Side-chain swaps in a nanobody against a catfish CARD domain-containing protein

The target, from a CARD domain-containing protein of Siluroidei: METVRKNKVFLIDTLSADASIVLQHVQNDNIITRRDYNNLNQPNHTHEQIIIKLLDNVTNKGNDACHKFLQMLEKEELQEIFPQLKELFTPDHTSAERESRPAMAQATNQGKGD

The starting binder, a nanobody (VHH) of 118 residues: QVQLQESGGGLVQAGGSLRLSCAASGTISDIFRMGWYRQAPGKEREFVATILLGGSTKYADSVKGRFTISRDNAKNTVYLQMNSLKPEDTAVYYCAVSESLPSKDYYWGQGTQVTVSS

Folding the sequences together gives this model.
Amino acid sequence: METVRKNKVFLIDTLSADASIVLQHVQNDNIITRRDYNNLNQPNHTHEQIIIKLLDNVTNKGNDACHKFLQMLEKEELQEIFPQLKELFTPDHTSAERESRPAMAQATNQGKGD
Amino acid sequence: QVQLQESGGGLVQAGGSLRLSCAASGTISDIFRMGWYRQAPGKEREFVATILLGGSTKYADSVKGRFTISRDNAKNTVYLQMNSLKPEDTAVYYCAVSESLPSKDYYWGQGTQVTVSS
């Protein structure tokens, strides 16, 4: 659940493109109940509002729900609909430019080459 | 604040096997992604394998079928079982972890040398 909470902005930005498809998948994968689905699927809410509430619901359910949610995001179907999810499987050299910290980053993997 | 400790590198003959380990410690409760990269002298760092918190894996084409990535979430440790090693696998192997999705904060280990002699 920390992973979902720490990445909330990325997930909102990515999944708000189609909240309806996200809700269908989280229900089909038994991440949320039928009651949760009905409460989240409000026609007068924006997709962003729906995704925010979904993420709060999943986080509040605990680690098992968060793991199922992350496994759902790994599906090829979702990656086709939400191209930014493809980054989950391909380490990005942009992220790789960050150093370990505080892993003695102080004495670390930079100077290497040795 | 993550500390990474790699181990298991060394010298091995072609066709041999090695198992790399990387333990992550520090003030961290969830590590979303753990992975291995390598860099040979004079080459760019390249992706080897990754494993997500949910267990999904990805491999570079050059290592598929020979290398296996795994993780122990209780120990925050990632492993790379390397079989059928080739001289072309010679490189410094780096452990990398992320608490967030791939486009965010990524931590790197110091690297461990793997040398495969012909």
């Amino acid at each position: 659940m920390e992973t979902v909470r720490k990445n909330k902005v990325f997930l909102i930005d990515t999944l708000s493109a189609d909240a309806s498809i996200v809700l269908q998948h989280v229900q089909n994968d038994n991440i949320i109940t039928r009651r949760d689905y009905n409460n989240l699927n409000q026609p007068n809410h924006t997709h962003e509002q729906i995704i925010i509430k979904l993420l709060d619901n999943v986080t509040n359910k605990g680690n098992d729900a968060c793991h199922k949610f992350l496994q759902m995001l790994e599906k090829e179907e979702l990656q086709e609909i939400f191209p930014q999810l493809k980054e989950l499987f391909t380490p990005d050299h942009t992220s790789a430019e960050r150093e370990s910290r505080p892993a003695m980053a102080q004495a670390t993997n930079q100077g290497k080459g040795d | 604040q993550v500390q990474l400790q790699e181990s298991g590198g060394g010298l091995v003959q072609a066709g041999g096997s090695l198992r790399l380990s990387c333990a992550a410690s520090g003030t961290i409760s969830d590590i979303f992604r753990m992975g291995w990269y390598r860099q040979a002298p004079g080459k760019e760092r390249e992706f080897v394998a990754t494993i997500l918190l949910g267990g999904s894996t990805k491999y570079a084409d050059s290592v598929k079928g020979r290398f296996t990535i795994s993780r122990d979430n209780a120990k925050n440790t990632v492993y790379l079982q390397m079989n059928s090693l080739k001289p072309e696998d010679t490189a410094v192997y780096y452990c990398a972890v992320s608490e967030s999705l791939p486009s965010k904060d990524y931590y790197w280990g110091q690297g461990t040398q793997v040398t495969v002699s012909s």

The site centered on a helical face of the target, including T3, K6, N7, F10, H67, L70, E74, L88 and F89, and extended along the loop that follows. At the start, the binder's CDR1 lay near the target's amino terminus, CDR2 covered H67, E74 and F89, and CDR3 reached from K6 and F10 to that loop.

All structures and binding effects described here were inferred by computation, not observed in experiments. Residues are numbered sequentially along each chain, not by an antibody scheme. Each mutant carried one swap in the binder and was compared with the parent sequence, meaning the best design up to that point.

Mutant 1. D30R replaced a CDR1 aspartate that lay against target E2 and hydrogen-bonded to the backbone of M1, E2 and T3. All told, the mutant was predicted to bind the target more weakly, and it was set aside. No reliable pose emerged, so the arginine's contacts were unknown. A long, positive side chain may have been a poor fit so close to the target's amino terminus.

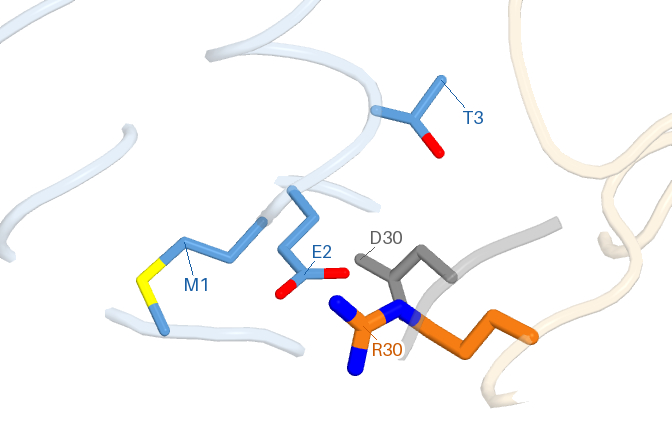
D30R near target M1, E2 and T3, with the old side chain in gray, the new one in orange and target residues in blue. Only one of the repeated predictions is pictured each time, with dashes for its possible hydrogen bonds; some don't hold up in repeat predictions, and the text doesn't count them.

Mutant 2. Y106V shortened a CDR3 residue that rested on target A96. Were the binder to take on this swap, the expected result would be little change in binding, so the parent sequence stayed. The valine could not be placed with confidence, leaving only a tentative inference that the aromatic ring contributed little.

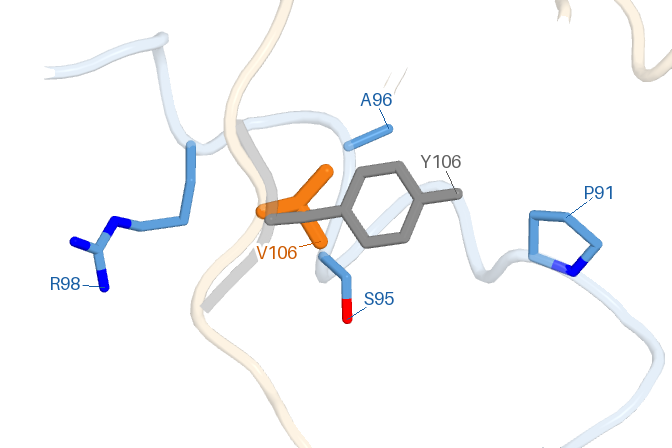
Y106V laid onto the earlier design's pose, with target P91, S95, A96 and R98.

Mutant 3. P102E replaced a CDR3 proline that sat against target E87. For predicted binding, the swap was highly beneficial, and this mutant became the parent sequence. The binder shifted, and its E102 touched target F10 as well as E87. Binder L101 reached target L70, while binder E99 and S103 gained backbone hydrogen bonds to N7 and E87, respectively. Binder D30 lost its bond to the T3 backbone. Removing the proline's rigid ring plausibly let CDR3 settle more closely, although the contacts did not explain why an acid should suit a place beside another acid.

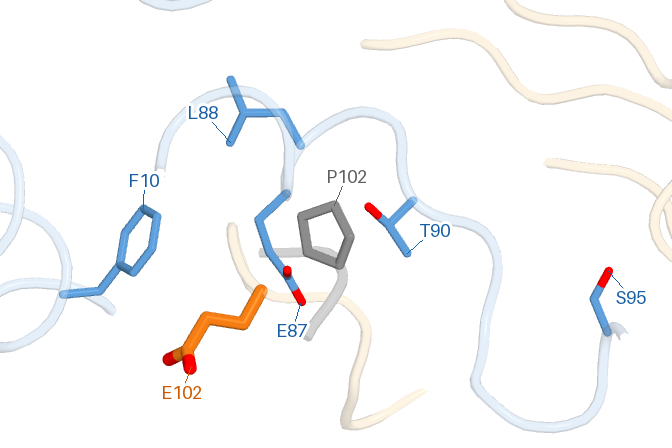
P102E with target F10, E87, L88, T90 and S95.

Mutant 4. L101I altered the CDR3 leucine that nestled among target N7, F10, L11, L70 and L88 and made a backbone hydrogen bond to N7. In the model, binding deteriorated, and leucine was kept. Isoleucine retained most of those contacts and added T3, but it no longer reached L70. In the shifted pose, binder F32 also left L70, and the backbone bonds from binder E99 and S103 disappeared. Branching nearer the backbone probably made isoleucine the wrong shape for this hydrophobic pocket.

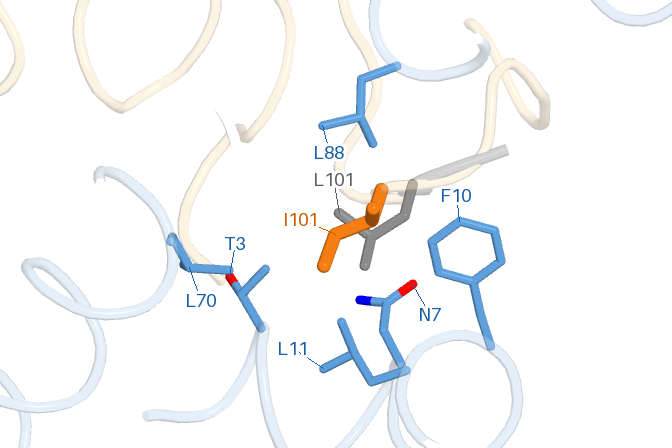
L101I with target T3, N7, F10, L11, L70 and L88, the old binder laid onto the new pose.

Mutant 5. S56F replaced a CDR2 serine that touched target E74 and F89 and hydrogen-bonded to E74 through both backbone and side chain. Under S56F, predicted affinity went down sharply, and the swap was dropped. Phenylalanine kept the backbone bond and touched both residues, but it had no hydroxyl to offer the carboxylate. The pose moved, separating binder K58 from F89, L101 from L70 and S103 from E87. The lost hydrogen bond and the added bulk probably both hurt.

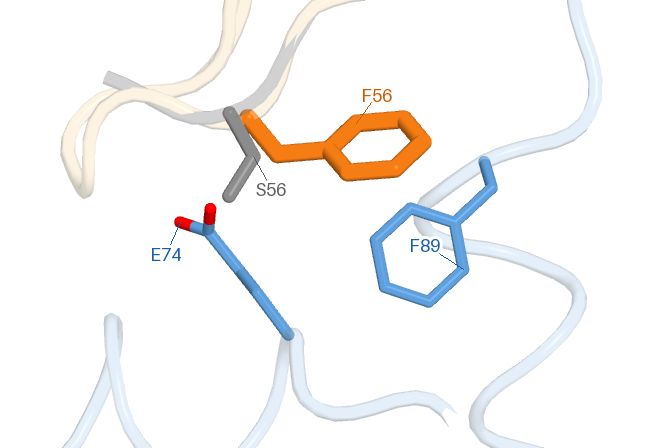
S56F with target E74 and F89, the old binder laid onto the new pose.

Mutant 6. T50N changed a CDR2 threonine that only grazed target F89. The computed effect was negligible, and the parent sequence stood. Asparagine formed a hydrogen bond to the F89 backbone as the pose adjusted. That bond may simply have repaid the cost of removing water from the amide.

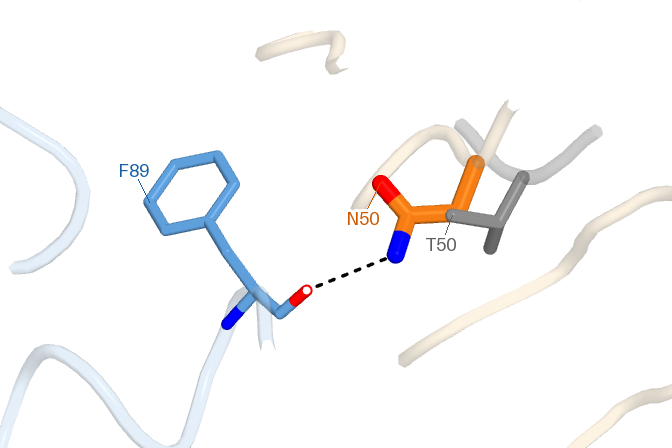
T50N beside target F89.

Mutant 7. D30I returned to the CDR1 aspartate, which in the parent sequence now held only a backbone hydrogen bond to target T3. All told, this mutant was predicted to bind more strongly, and it became the new parent sequence. Isoleucine kept that bond and fitted against target M1, T3, C66, H67 and L70. As the binder moved, its S29 bonded to T3, L53 reached Q71 and K58 reached P91, while S56 fitted less closely against E74 and S103 lost its bond to E87. This largely nonpolar patch apparently suited a compact hydrophobic residue better than either aspartate or arginine.

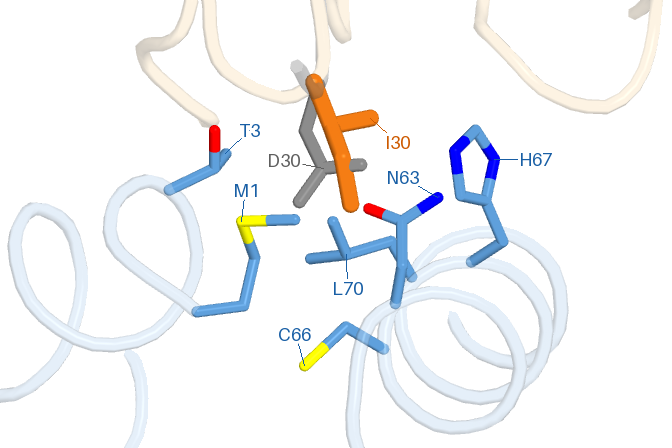
D30I with target M1, T3, N63, C66, H67 and L70, the old binder laid onto the new pose.

Mutant 8. R33H replaced a CDR1 arginine that hydrogen-bonded to the backbone of target L88. Were the binder to adopt it, no real change in binding would be expected, and it was not carried forward. Histidine bonded to the same backbone, and a shift brought binder S29 against E2 and F32 against E74. The position seemed able to work with either hydrogen-bond donor, without needing arginine's full charge.

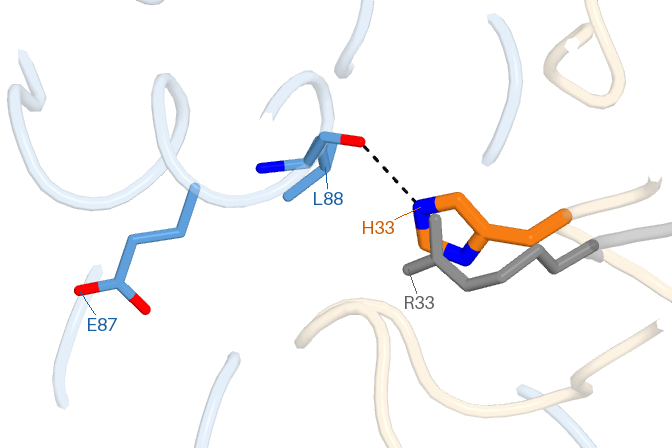
R33H with target E87 and L88.

Mutant 9. S56T added a methyl group to the serine that bonded to target E74 and touched F89. For modelled binding, the swap was inconsequential, so serine stayed. Threonine preserved the backbone and side-chain bonds to E74 and the F89 contact, although binder S29 lost its bond to T3 as the pose moved. Taken with S56F, this suggested that a small hydroxyl-bearing side chain was what mattered here.

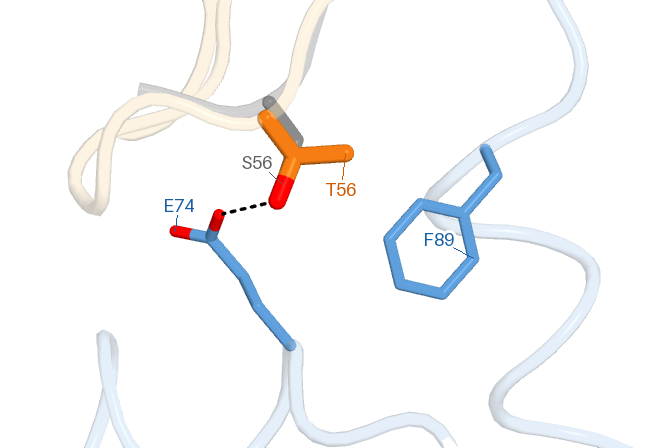
S56T with target E74 and F89.

Mutant 10. I28H changed a CDR1 residue with no lasting target contact. Predicted binding persisted essentially unchanged, and the parent sequence was retained. Histidine did not engage the target either, which probably explained the tolerance. The pose shifted, and binder S29 and E99 lost hydrogen bonds to T3 at no evident cost.

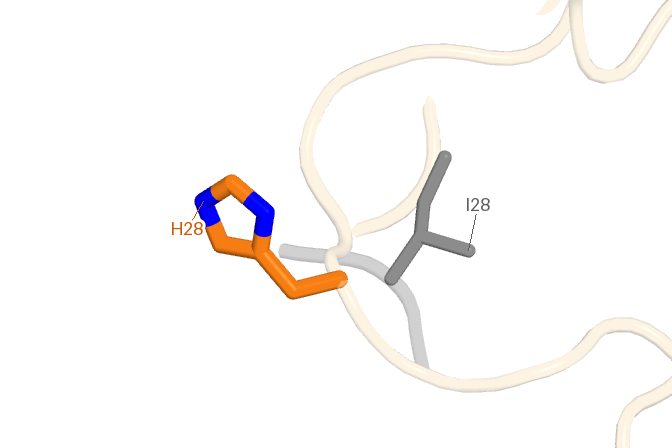
I28H with the old binder laid onto the new pose and no target residue near enough to draw.

Mutant 11. D105F replaced a CDR3 aspartate that merely brushed target S100. Under this swap, computed affinity held steady, and aspartate was kept. The ring found no consistent partner, and the shifted binder again lost the S29 and E99 bonds to T3. Extra hydrophobic surface presumably offered nothing without a target surface to cover.

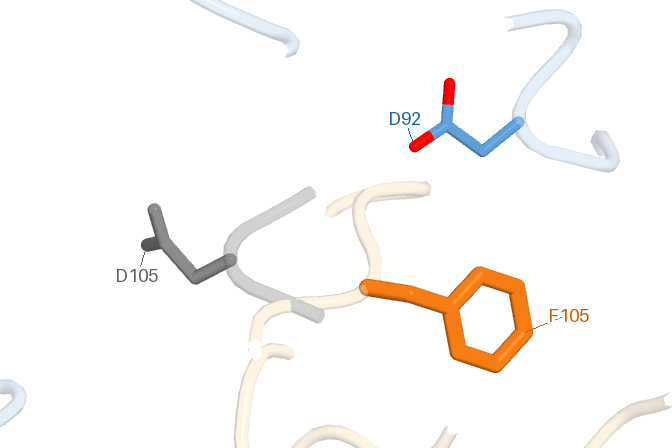
D105F near target D92, the old binder laid onto the new pose.

Mutant 12. S100D put a negative charge on a binder CDR3 residue that lightly touched target N7. The prediction showed no appreciable effect, and the parent sequence stayed. Aspartate remained just as marginal to N7, probably too peripheral to matter. With the change in pose, binder Y37 gained a hydrogen bond to the target's D92 backbone, and E99 lost its bond to T3.

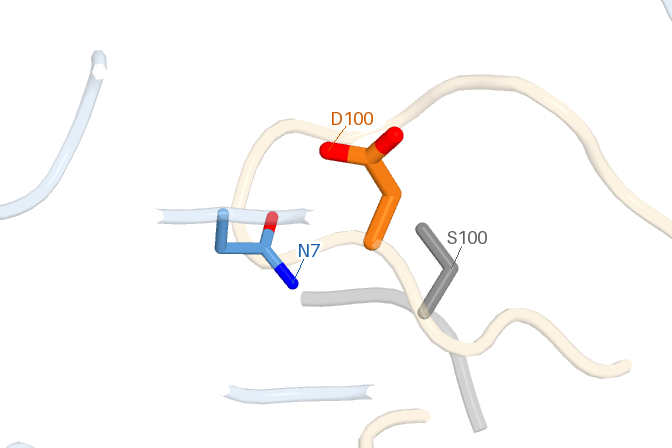
S100D beside target N7.

Mutant 13. L53N replaced a CDR2 leucine that lay across target H67, L70 and Q71 and made a backbone hydrogen bond to E74. All told, the mutant was expected to bind more weakly, and it was discarded. Asparagine hydrogen-bonded to the backbone and side chain of H67 but gave up the leucine's packing and its bond to E74. The binder moved, gaining the Y37 bond to D92 while losing the S29 and E99 bonds to T3 and the L101 contact with target L73. New polar bonds apparently could not replace nonpolar coverage of this helix.

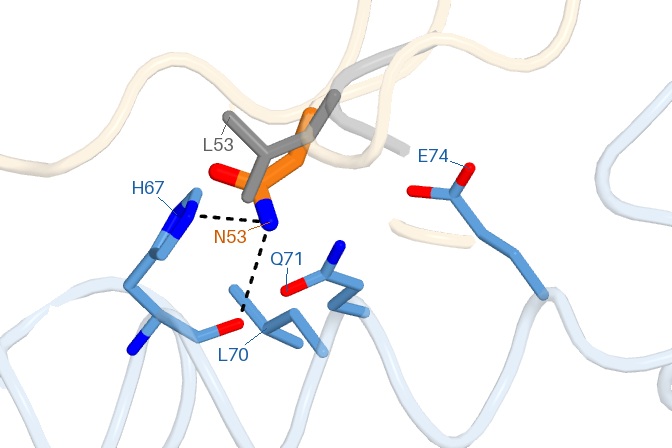
L53N with target H67, L70, Q71 and E74.

Mutant 14. Y107P replaced a CDR3 tyrosine that leaned on target A103. Were the binder to take it on, the predicted result would be a large loss of binding, so tyrosine stayed. Proline made no stable contact. In the altered pose, binder F32 reached E74, but K58 left P91, E99 left T3 and L101 left L73. The A103 contact alone seemed too small to explain the loss, and proline may also have distorted the base of CDR3.

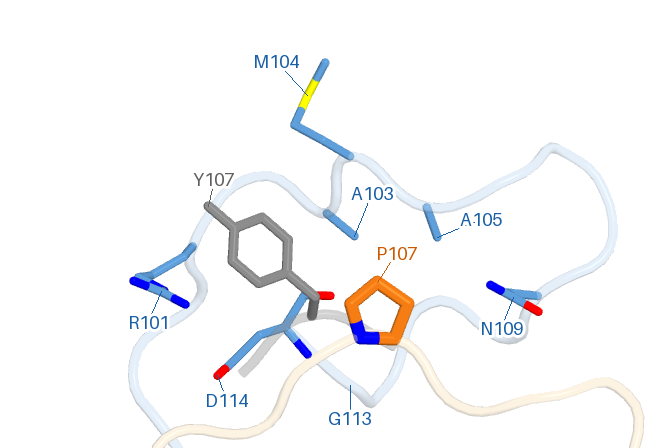
Y107P with target R101, A103, M104, A105, N109, G113 and D114.

Mutant 15. E102R reversed the charge of the CDR3 glutamate that lay against target F10. For predicted binding, this was very harmful, and glutamate was retained. Arginine still touched F10, but the pose changed, and binder S29, I30 and E99 all lost interactions with T3. The gain from P102E was therefore unlikely to reflect proline removal alone. Charge or size probably mattered too, although the local contacts did not show how.

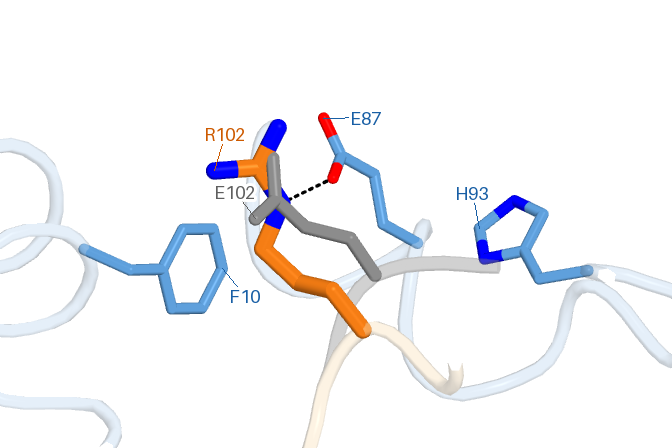
E102R with target F10, E87 and H93.

Mutant 16. I28R revisited the CDR1 isoleucine that stayed clear of the target. Modelled binding remained about the same, and the parent sequence was kept. Arginine likewise found no steady partner, consistent with a position outside the interface. As the pose shifted, binder Y37 touched target D92 and bonded to its backbone, while S29 and E99 lost their bonds to T3.

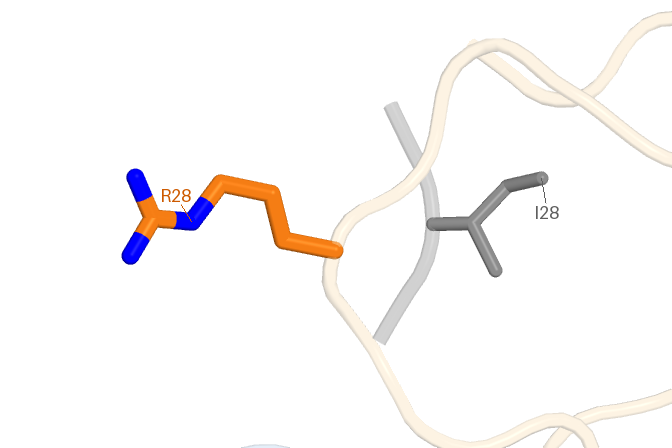
I28R with the old binder laid onto the new pose and no target residue within drawing range.

The best design overall was mutant 7, which carried P102E and D30I. It was predicted to bind far better than the starting nanobody, and its interface was modelled with confidence.

Its sequence: QVQLQESGGGLVQAGGSLRLSCAASGTISIIFRMGWYRQAPGKEREFVATILLGGSTKYADSVKGRFTISRDNAKNTVYLQMNSLKPEDTAVYYCAVSESLESKDYYWGQGTQVTVSS

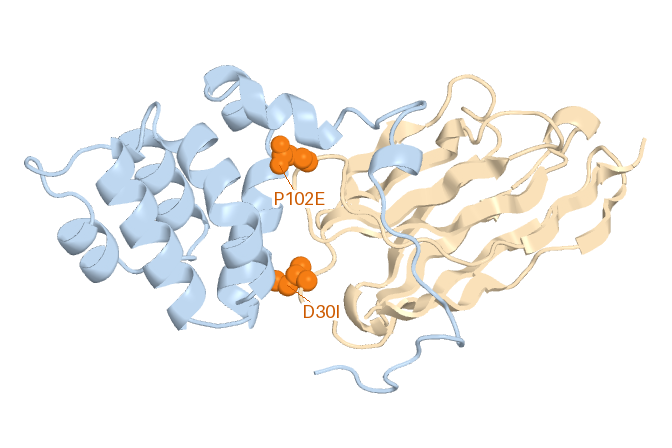
The whole final complex, with the target in pale blue, the binder in pale orange and the side chains that differ from the start as orange spheres.

For this target, the predictions favored well-fitted hydrophobic side chains around L70. These were binder I30 against M1, T3, C66, H67 and L70, binder L53 across H67, L70 and Q71, and binder L101 in the pocket lined by F10, L11, L70, L73 and L88. At the polar edges, they favored serine or threonine at binder position 56 for target E74, and glutamate at 102 beside F10. Either arginine or histidine at 33 served to bond the L88 backbone. Binder F32 and L52 added nonpolar contacts and E99 formed a salt bridge with target K6, but these positions were never varied.

The predictions disfavored charge at binder position 30, a polar amide at 53, a bulky ring at 56, isoleucine at 101, proline or arginine at 102, and proline at 107. Positions 28, 50, 100 and 105, and less certainly 106, tolerated the swaps tried but gained nothing. The hydrogen bonds from binder S29 and E99 to target T3 could be lost without a predicted penalty, so the models gave more reason to protect the hydrophobic core, the hydroxyl bond to E74 and the shape of CDR3.